# A minibinder against a VOC domain-containing protein

The target is a VOC domain-containing protein.

Target sequence: MSKPEFTAGLNIAMKIPKAQYEATVAFYRDTLGFDVEEDDVSYAPTVSRTHSVRFGPNTLWLDCVDNYSQPDLWLQLHTDDLDAAASKLADIGIHPCDEVEPLENLESRTHWIKNPAGVIHLLAESGRS

Starting binder: SLNDGNIYMDMLKKGGKYVVDVEMEVDGKWELFQVLLPIKEVKDVESIKDIIRGQELYAESGPILKLSEEQVDQIARKVFEIIERNKN

Predicted complex (target, then binder):
């Protein structure tokens, strides 16, 4: 197996309890003045509402999760070799947890992983050769 | 894998959009940036080009990226190719 490379992805998802959702959207849209759009959730059964925030080079997704009691952040990574990356992660006891959310990627294979702190990352195999 | 020389691309569906990460050279610098394409508005290469033209694109290096028409065309054609490939 080759040595996998990792880079940061451009998507950040903030998972926000229902009680704080509207205030949080208003914070980015109205208080901070960012470009915020409400988006379609018909494909995301774990999320009741979502907004996208143009957040520098990133898209920050504000996701309403009705049964959360605390907010969470989900991050994204890219790798050039998903099988090698999965093997390297397994060496430190990190295994895919793909059941956390369905995701349709049109170009590459993916896994959901948790870092040692329990923070979810989408690990996507890049289209780079 | 379709390598167009100077462009790499990944694509997700989220929020009713194609969420497209693009990595290519812009003004002599290798940039990573994201294009958001409402699925309902994407019909052909020209519709994709129109959406890209109307969108502010930010890279890690700072301010809004300015793409040439050639670069817009290159991105749009790659996007459309990926979409078409996934219909089969």
């Amino acid at each position: 197996m080759s040595k996998p490379e990792f880079t940061a992805g451009l998507n950040i998802a903030m998972k926000i309890p229902k009680a704080q959702y509207e205030a949080t959207v208003a914070f980015y849209r109205d208080t901070l003045g960012f470009d915020v759009e409400e988006d379609d959730v018909s494909y995301a059964p774990t999320v009741s509402r979502t907004h996208s925030v143009r957040f520098g080079p990133n898209t920050l997704w504000l996701d309403c999760v009705d049964n959360y009691s605390q907010p969470d952040l989900w991050l994204q990574l890219h790798t050039d070799d998903l099988d090698a990356a999965a093997s390297k992660l397994a060496d430190i006891g990190i295994h895919p947890c793909d059941e956390v959310e369905p995701l349709e990627n049109l170009e590459s294979r993916t896994h959901w992983i948790k870092n040692p702190a329990g923070v979810i990352h989408l690990l996507a195999e890049s289209g780079r050769s | 894998s379709l390598n167009d020389g100077n462009i790499y691309m990944d694509m997700l569906k989220k929020g009713g959009k194609y969420v497209v990460d693009v990595e290519m050279e812009v003004d002599g610098k290798w940039e990573l940036f994201q294009v958001l394409l409402p699925i309902k508005e994407v019909k052909d290469v020209e519709s994709i080009k129109d959406i890209i033209r109307g969108q502010e694109l930010y890279a890690e290096s700072g301010p809004i990226l300015k793409l040439s028409e050639e670069q817009v065309d290159q991105i749009a054609r790659k996007v459309f190719e990926i979409i078409e490939r996934n219909k089969n």

No experiment stands behind the structures or binding outcomes described here; all are computed predictions.

## The end of the first strand

The first variant carries K14Y, and predicted binding rises relative to the starting design. The binder's lysine forms a salt bridge with target D63 and rests on W61, but also lies near the like charge of target K15. Tyrosine keeps both partners, hydrogen bonding to D63, and adds packing on A44. Relief of repulsion and broader packing plausibly explain the gain. K14Y is carried forward.

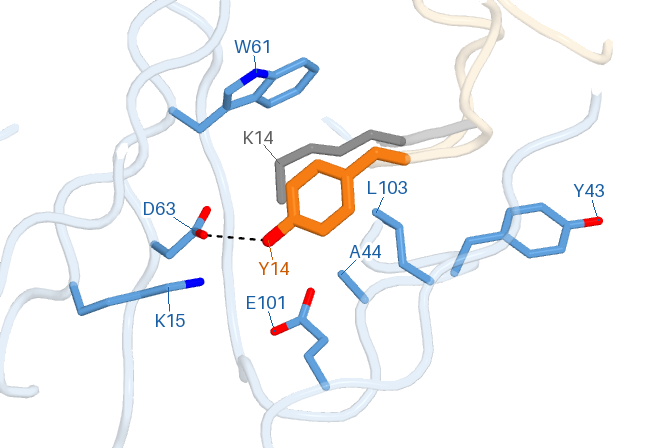
K14Y, with the old side chain in gray, the new one in orange, and target residues including K15, A44, W61 and D63 in blue. In every panel, a dashed line is a polar contact in that particular model; only those that persist from model to model count as bonds in the text.

Y14R/W30Y/N86Y comes with a predicted loss of affinity against the best design so far. Arginine restores the salt bridge to target D63, but also the positive charge beside K15, and it leaves A44. Binder position 30 only grazes target R128 with either ring, while Y86 trades a hydrogen bond to the target's L106 backbone for one to E104. This variant alone cannot apportion the loss.

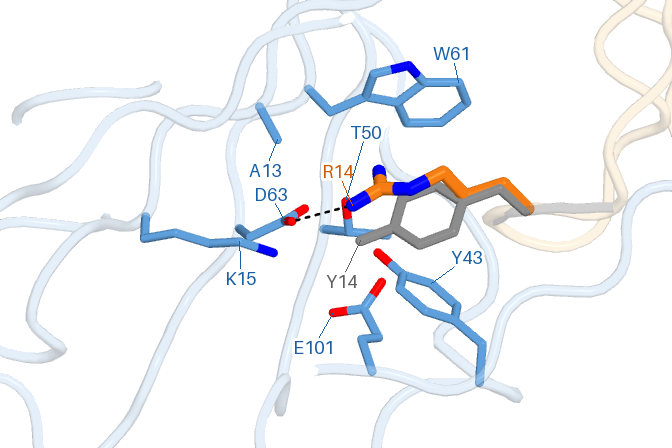
Y14R amid target K15, Y43, W61 and D63.

Y14R by itself also seems, in the model, to diminish affinity. The arginine pairs with both D63 and E101 of the target, yet again sits near K15 and gives up A44. Salt bridges apparently do not compensate for a nearby like charge and the missing ring, so Y14 stays.

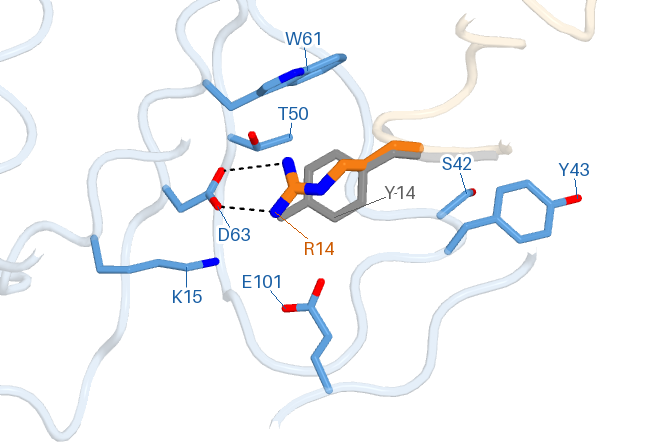
Y14R with target K15, W61, D63 and E101.

## The binder's loops

G15Q is judged inconsequential for predicted binding. The glycine makes a backbone hydrogen bond with target S42. Glutamine instead packs against A44, V47, T50, W61 and D63, and hydrogen bonds to D63. Meanwhile binder D10 loses its bonds to target N105 and S108, so gains and losses may cancel. The substitution is not kept.

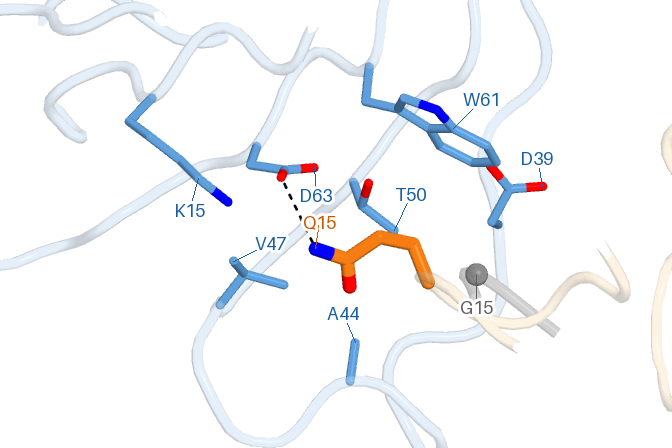
G15Q among target A44, V47, T50, W61 and D63.

Y58I is introduced in another loop, and the computed outcome is an improvement. Tyrosine lies against target G56, whereas isoleucine covers both G56 and P57. A compact, branched hydrocarbon may fit this glycine-proline turn more closely than a long aromatic side chain. Y58I joins the best design so far.

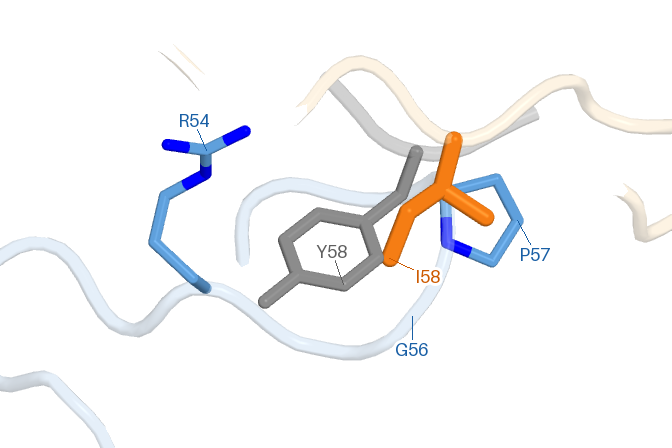
Y58I beside target R54, G56 and P57.

## The third strand and its neighbors

With E23D/Q34F/L36M, modelled binding falls sharply. Binder Q34 hydrogen bonds to target N11 and T59; phenylalanine cannot, although it packs on L10, R54, P57 and N58. The shorter D23 keeps the salt bridge to target R128 but loses its packing there, and M36 settles on T59 and W61. Exchanging polar partners for bulk at position 34 is a plausible cause, though not an isolated one. The variant is dropped.

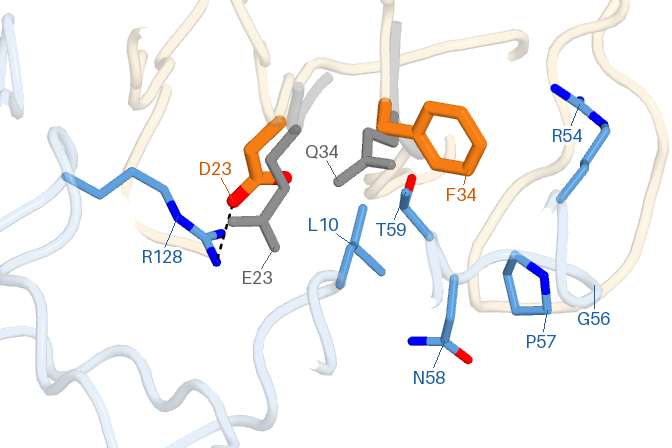
Q34F and E23D with target L10, R54, P57, N58, T59 and R128.

K13F/Q34D/E60W brings a large predicted loss of affinity and is also set aside. F13 retains the backbone bond to target E104, but forfeits the lysine's salt bridge to that residue and its packing on Y43. D34 still reaches target N11 but no longer T59. W60 rests on target L10, as the glutamate does. Two polar interactions thus vanish at the substituted sites, and either could matter.

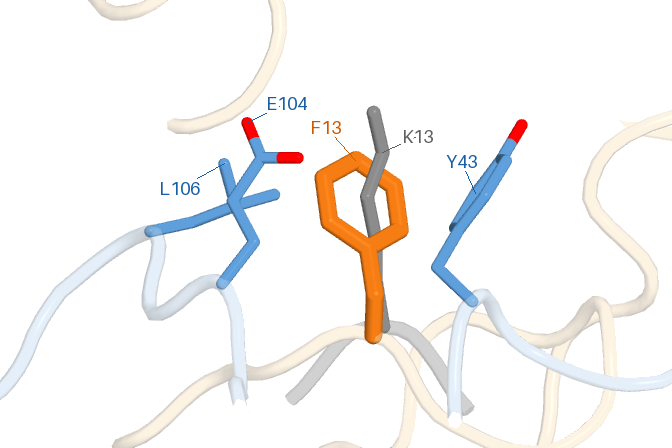
K13F against target Y43, E104 and L106.

F33H/Q34E/R85Q appears to weaken binding in the prediction, and is not adopted. E34 preserves the glutamine's contacts with target L10, N11 and T59, and binder position 33 stays marginal. The clearest local change is in the second helix, where Q85 abandons the arginine's salt bridge with target E107. That loss may contribute, as may the new negative charge at position 34.

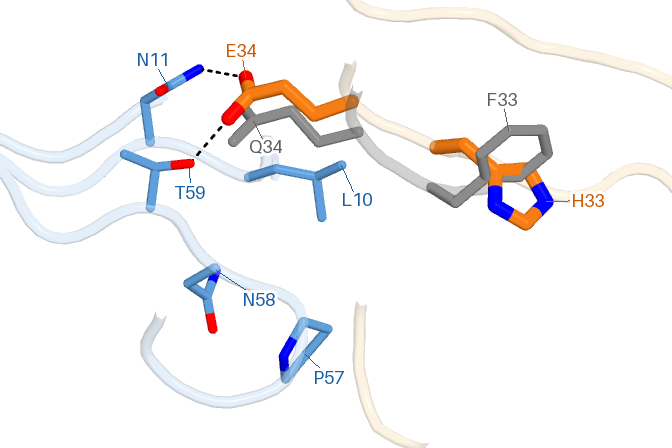
Q34E and F33H near target L10, N11 and T59.

## Along the target loop around L106

The verdict on N86L is that it harms predicted binding. The binder's asparagine both packs on target L106 and hydrogen bonds to its backbone. Leucine offers only the packing, and binder I82 also loses touch with L106. Even beside a hydrophobic residue, a hydrogen-bonding side chain seems valuable, so N86 remains.

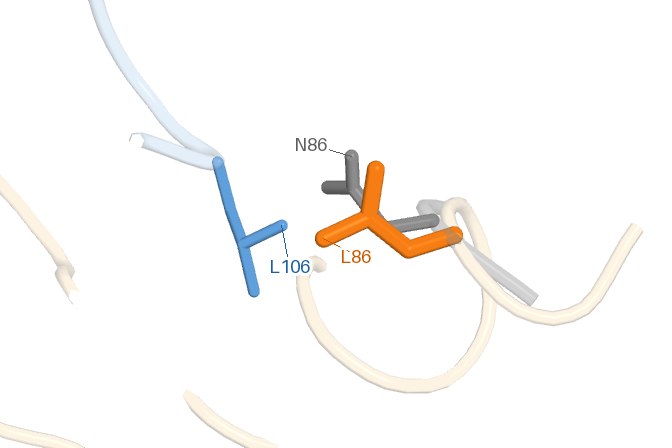
N86L next to target L106.

The next variant carries D10N/L12F/G15A, and the computed result is stronger binding. Binder N10 concentrates on target S108, giving up the aspartate's contacts with H78 and N105. F12 packs on target L103 alone, where leucine also touches N105 and L122. A15 rests on target W61, and both it and binder G16 form backbone bonds with S42, the latter switching from D40. Binder M11 gains a backbone bond to target E107. Better main-chain pairing may underlie the gain, though no single substitution can claim it. All three are kept.

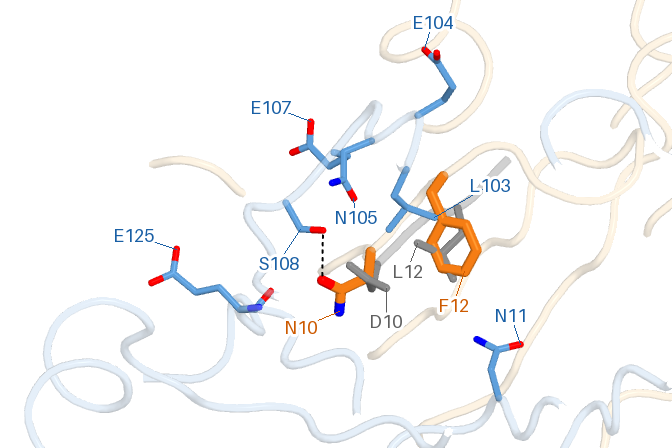
L12F and D10N beside target L103, N105, E107 and S108.

## Around target L10

After L32V/E60R/V79I, modelled binding moves upward. Like the glutamate it replaces, binder R60 packs on target L10, but it also hydrogen bonds to T7 and the backbone of A8. V32 keeps L10 while releasing H78, and position 79 has no lasting target contact with either residue. The arginine's new bonds are the most visible explanation, although the substitutions are tested together. All three pass into the best design so far.

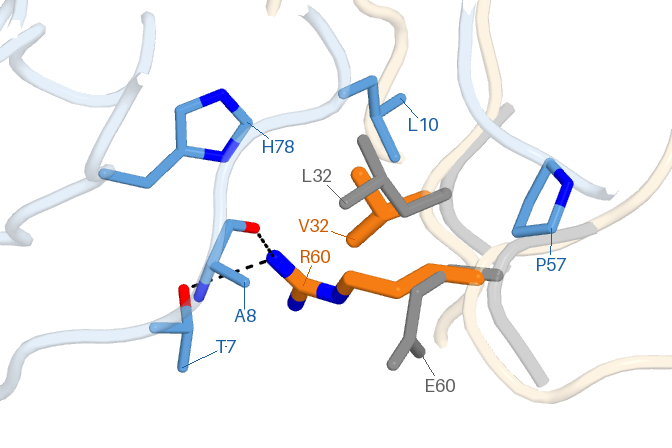
E60R and L32V with target T7, A8, L10 and H78.

## The flanks of the binder's sheet

N86Y, now on its own, is predicted to make little difference to affinity. Tyrosine loses the bond to the target's L106 backbone, but keeps the packing and both touches and hydrogen bonds to E104. Set beside the leucine result, this suggests that one polar link can stand in for another. The asparagine is retained.

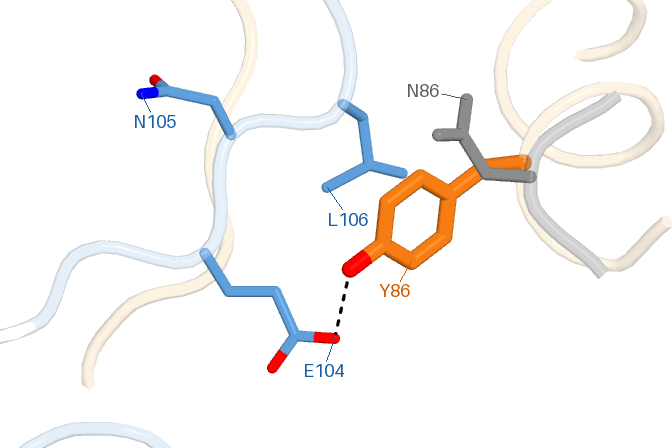
N86Y alongside target E104, N105 and L106.

R60Y seems to reduce the computed affinity. The ring packs on target A8 and L10 but replaces neither of the arginine's hydrogen bonds, to T7 and the A8 backbone. Farther away, binder M11 and N86 lose bonds to the target's main chain. The result supports a preference for long, flexible hydrogen-bond donors here, and R60 stays.

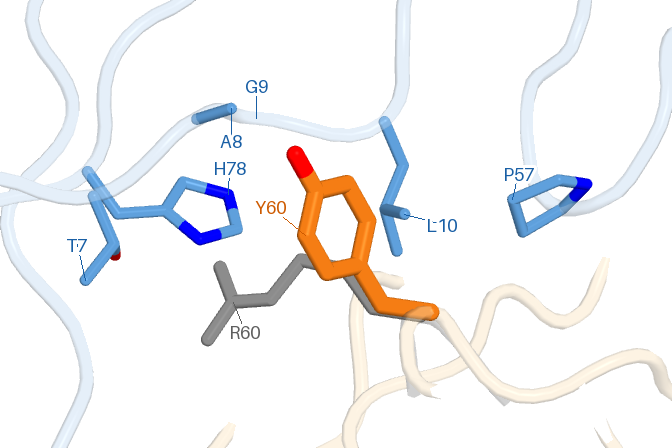
R60Y near target T7, A8 and L10.

## The first strand and the residues around it

Y8E/F12Y/N86M is rated detrimental to predicted binding and is discarded. Binder E8 keeps target G127 but loses the ring's packing on R128, while M86, like leucine, cannot supply the asparagine's bond to the L106 backbone. Y12 gains a hydrogen bond to target Q76 and wider packing, though binder D21 loses H78. Any benefit from Y12 is apparently outweighed.

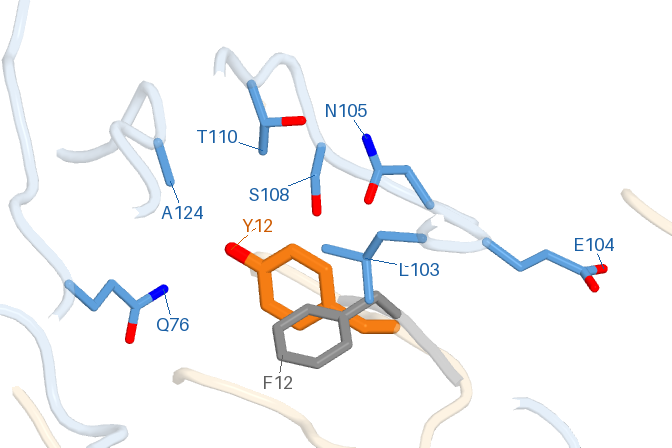
F12Y among target Q76, L103, N105 and S108.

Y14E/E56S/R85K is applied next, and the modelled outcome is a steep decline. Binder Y14 hydrogen bonds to target K15 and D63 and packs on A44 and W61; glutamate retains only W61. The neighboring binder residues A15 and G16 also lose their backbone bonds to target S42. Since K85 keeps the salt bridge to target E107 and position 56 remains peripheral, suspicion falls on E14, an acid placed near the acidic D63. None of these substitutions is kept.

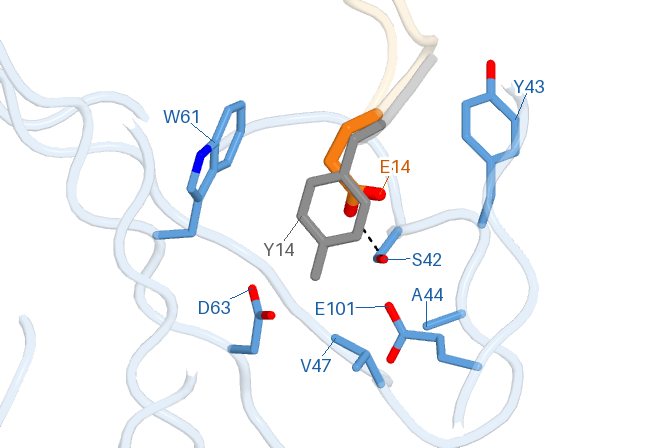
Y14E with target S42, A44, W61 and D63.

With F12L/Y14F/K40I, predicted binding slips below that of the best design so far. F14 preserves packing on target A44 and W61 but, lacking the hydroxyl, bonds to neither K15 nor D63. L12 only brushes target L103, and binder M11 loses its backbone bond to E107. I40 gives up a faint contact with target D40. The hydroxyl and the ring at position 12 may both count, and the variant is rejected.

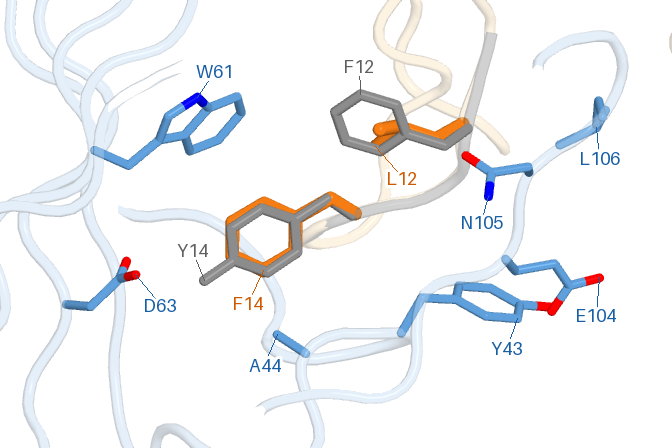
Y14F and F12L with target A44, W61, D63, N105 and L106.

F12H/V19F/L36P carries a large expected loss of affinity and is not adopted. Binder H12 leaves target L103 for Q76 and H78. F19 packs on target W61 as valine does, but P36 loses the leucine's contact with that ring. Proline also lacks a backbone NH and may distort the binder's third strand, although its share of the loss is unknown.

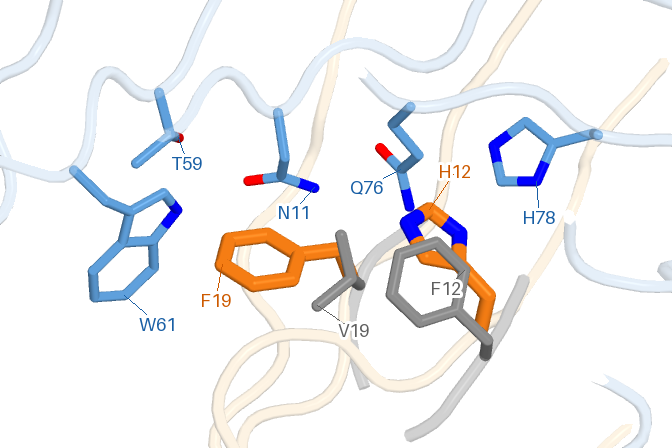
F12H and V19F near target W61, Q76 and H78, with the old binder laid onto the new pose.

## What the target asks of a binder

The best design overall carries D10N/L12F/K14Y/G15A/L32V/Y58I/E60R/V79I and is predicted to bind far better than the start, with a confidently modelled interface.

Final binder: SLNDGNIYMNMFKYAGKYVVDVEMEVDGKWEVFQVLLPIKEVKDVESIKDIIRGQELIARSGPILKLSEEQVDQIARKIFEIIERNKN

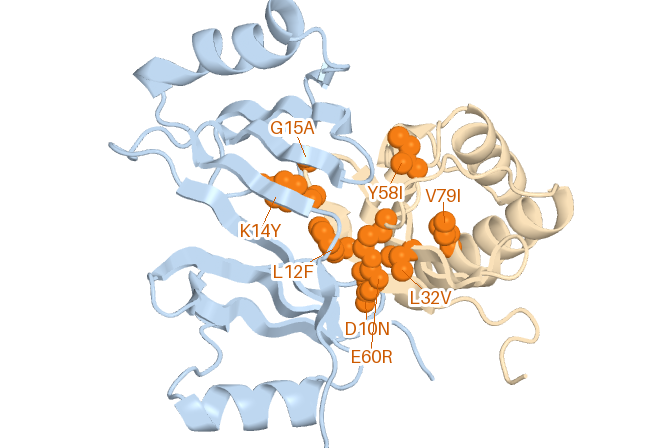
The final complex, with the target in pale blue, the binder in pale orange, and side chains that differ from the start as orange spheres.

The predictions favor a binder that pairs its main chain with the target's loops: M11 with L106 and E107, K13 with E104, and A15 and G16 with S42. At binder position 14 they favor tyrosine, whose uncharged ring covers target A44 and W61 while its hydroxyl bonds near K15 and D63. Position 58 does best with a branched hydrophobe on the target's G56-P57 turn, position 60 with arginine reaching T7 and A8, and position 86 with a side chain that both packs on L106 and makes a hydrogen bond.

Other preferences rest on combined substitutions and are less certain. They include binder F12 on target L103, Q34 bonded to target N11 and T59, L36 on target W61, and positive charges at positions 13 and 85 facing the loop that bears target E104 and E107.

The predictions argue against either charge at position 14, a purely nonpolar residue at 86 and, more tentatively, proline in the third strand. Extra packing alone is a poor guide: variants that buy it by giving up established hydrogen bonds generally fare no better in the model, and often worse.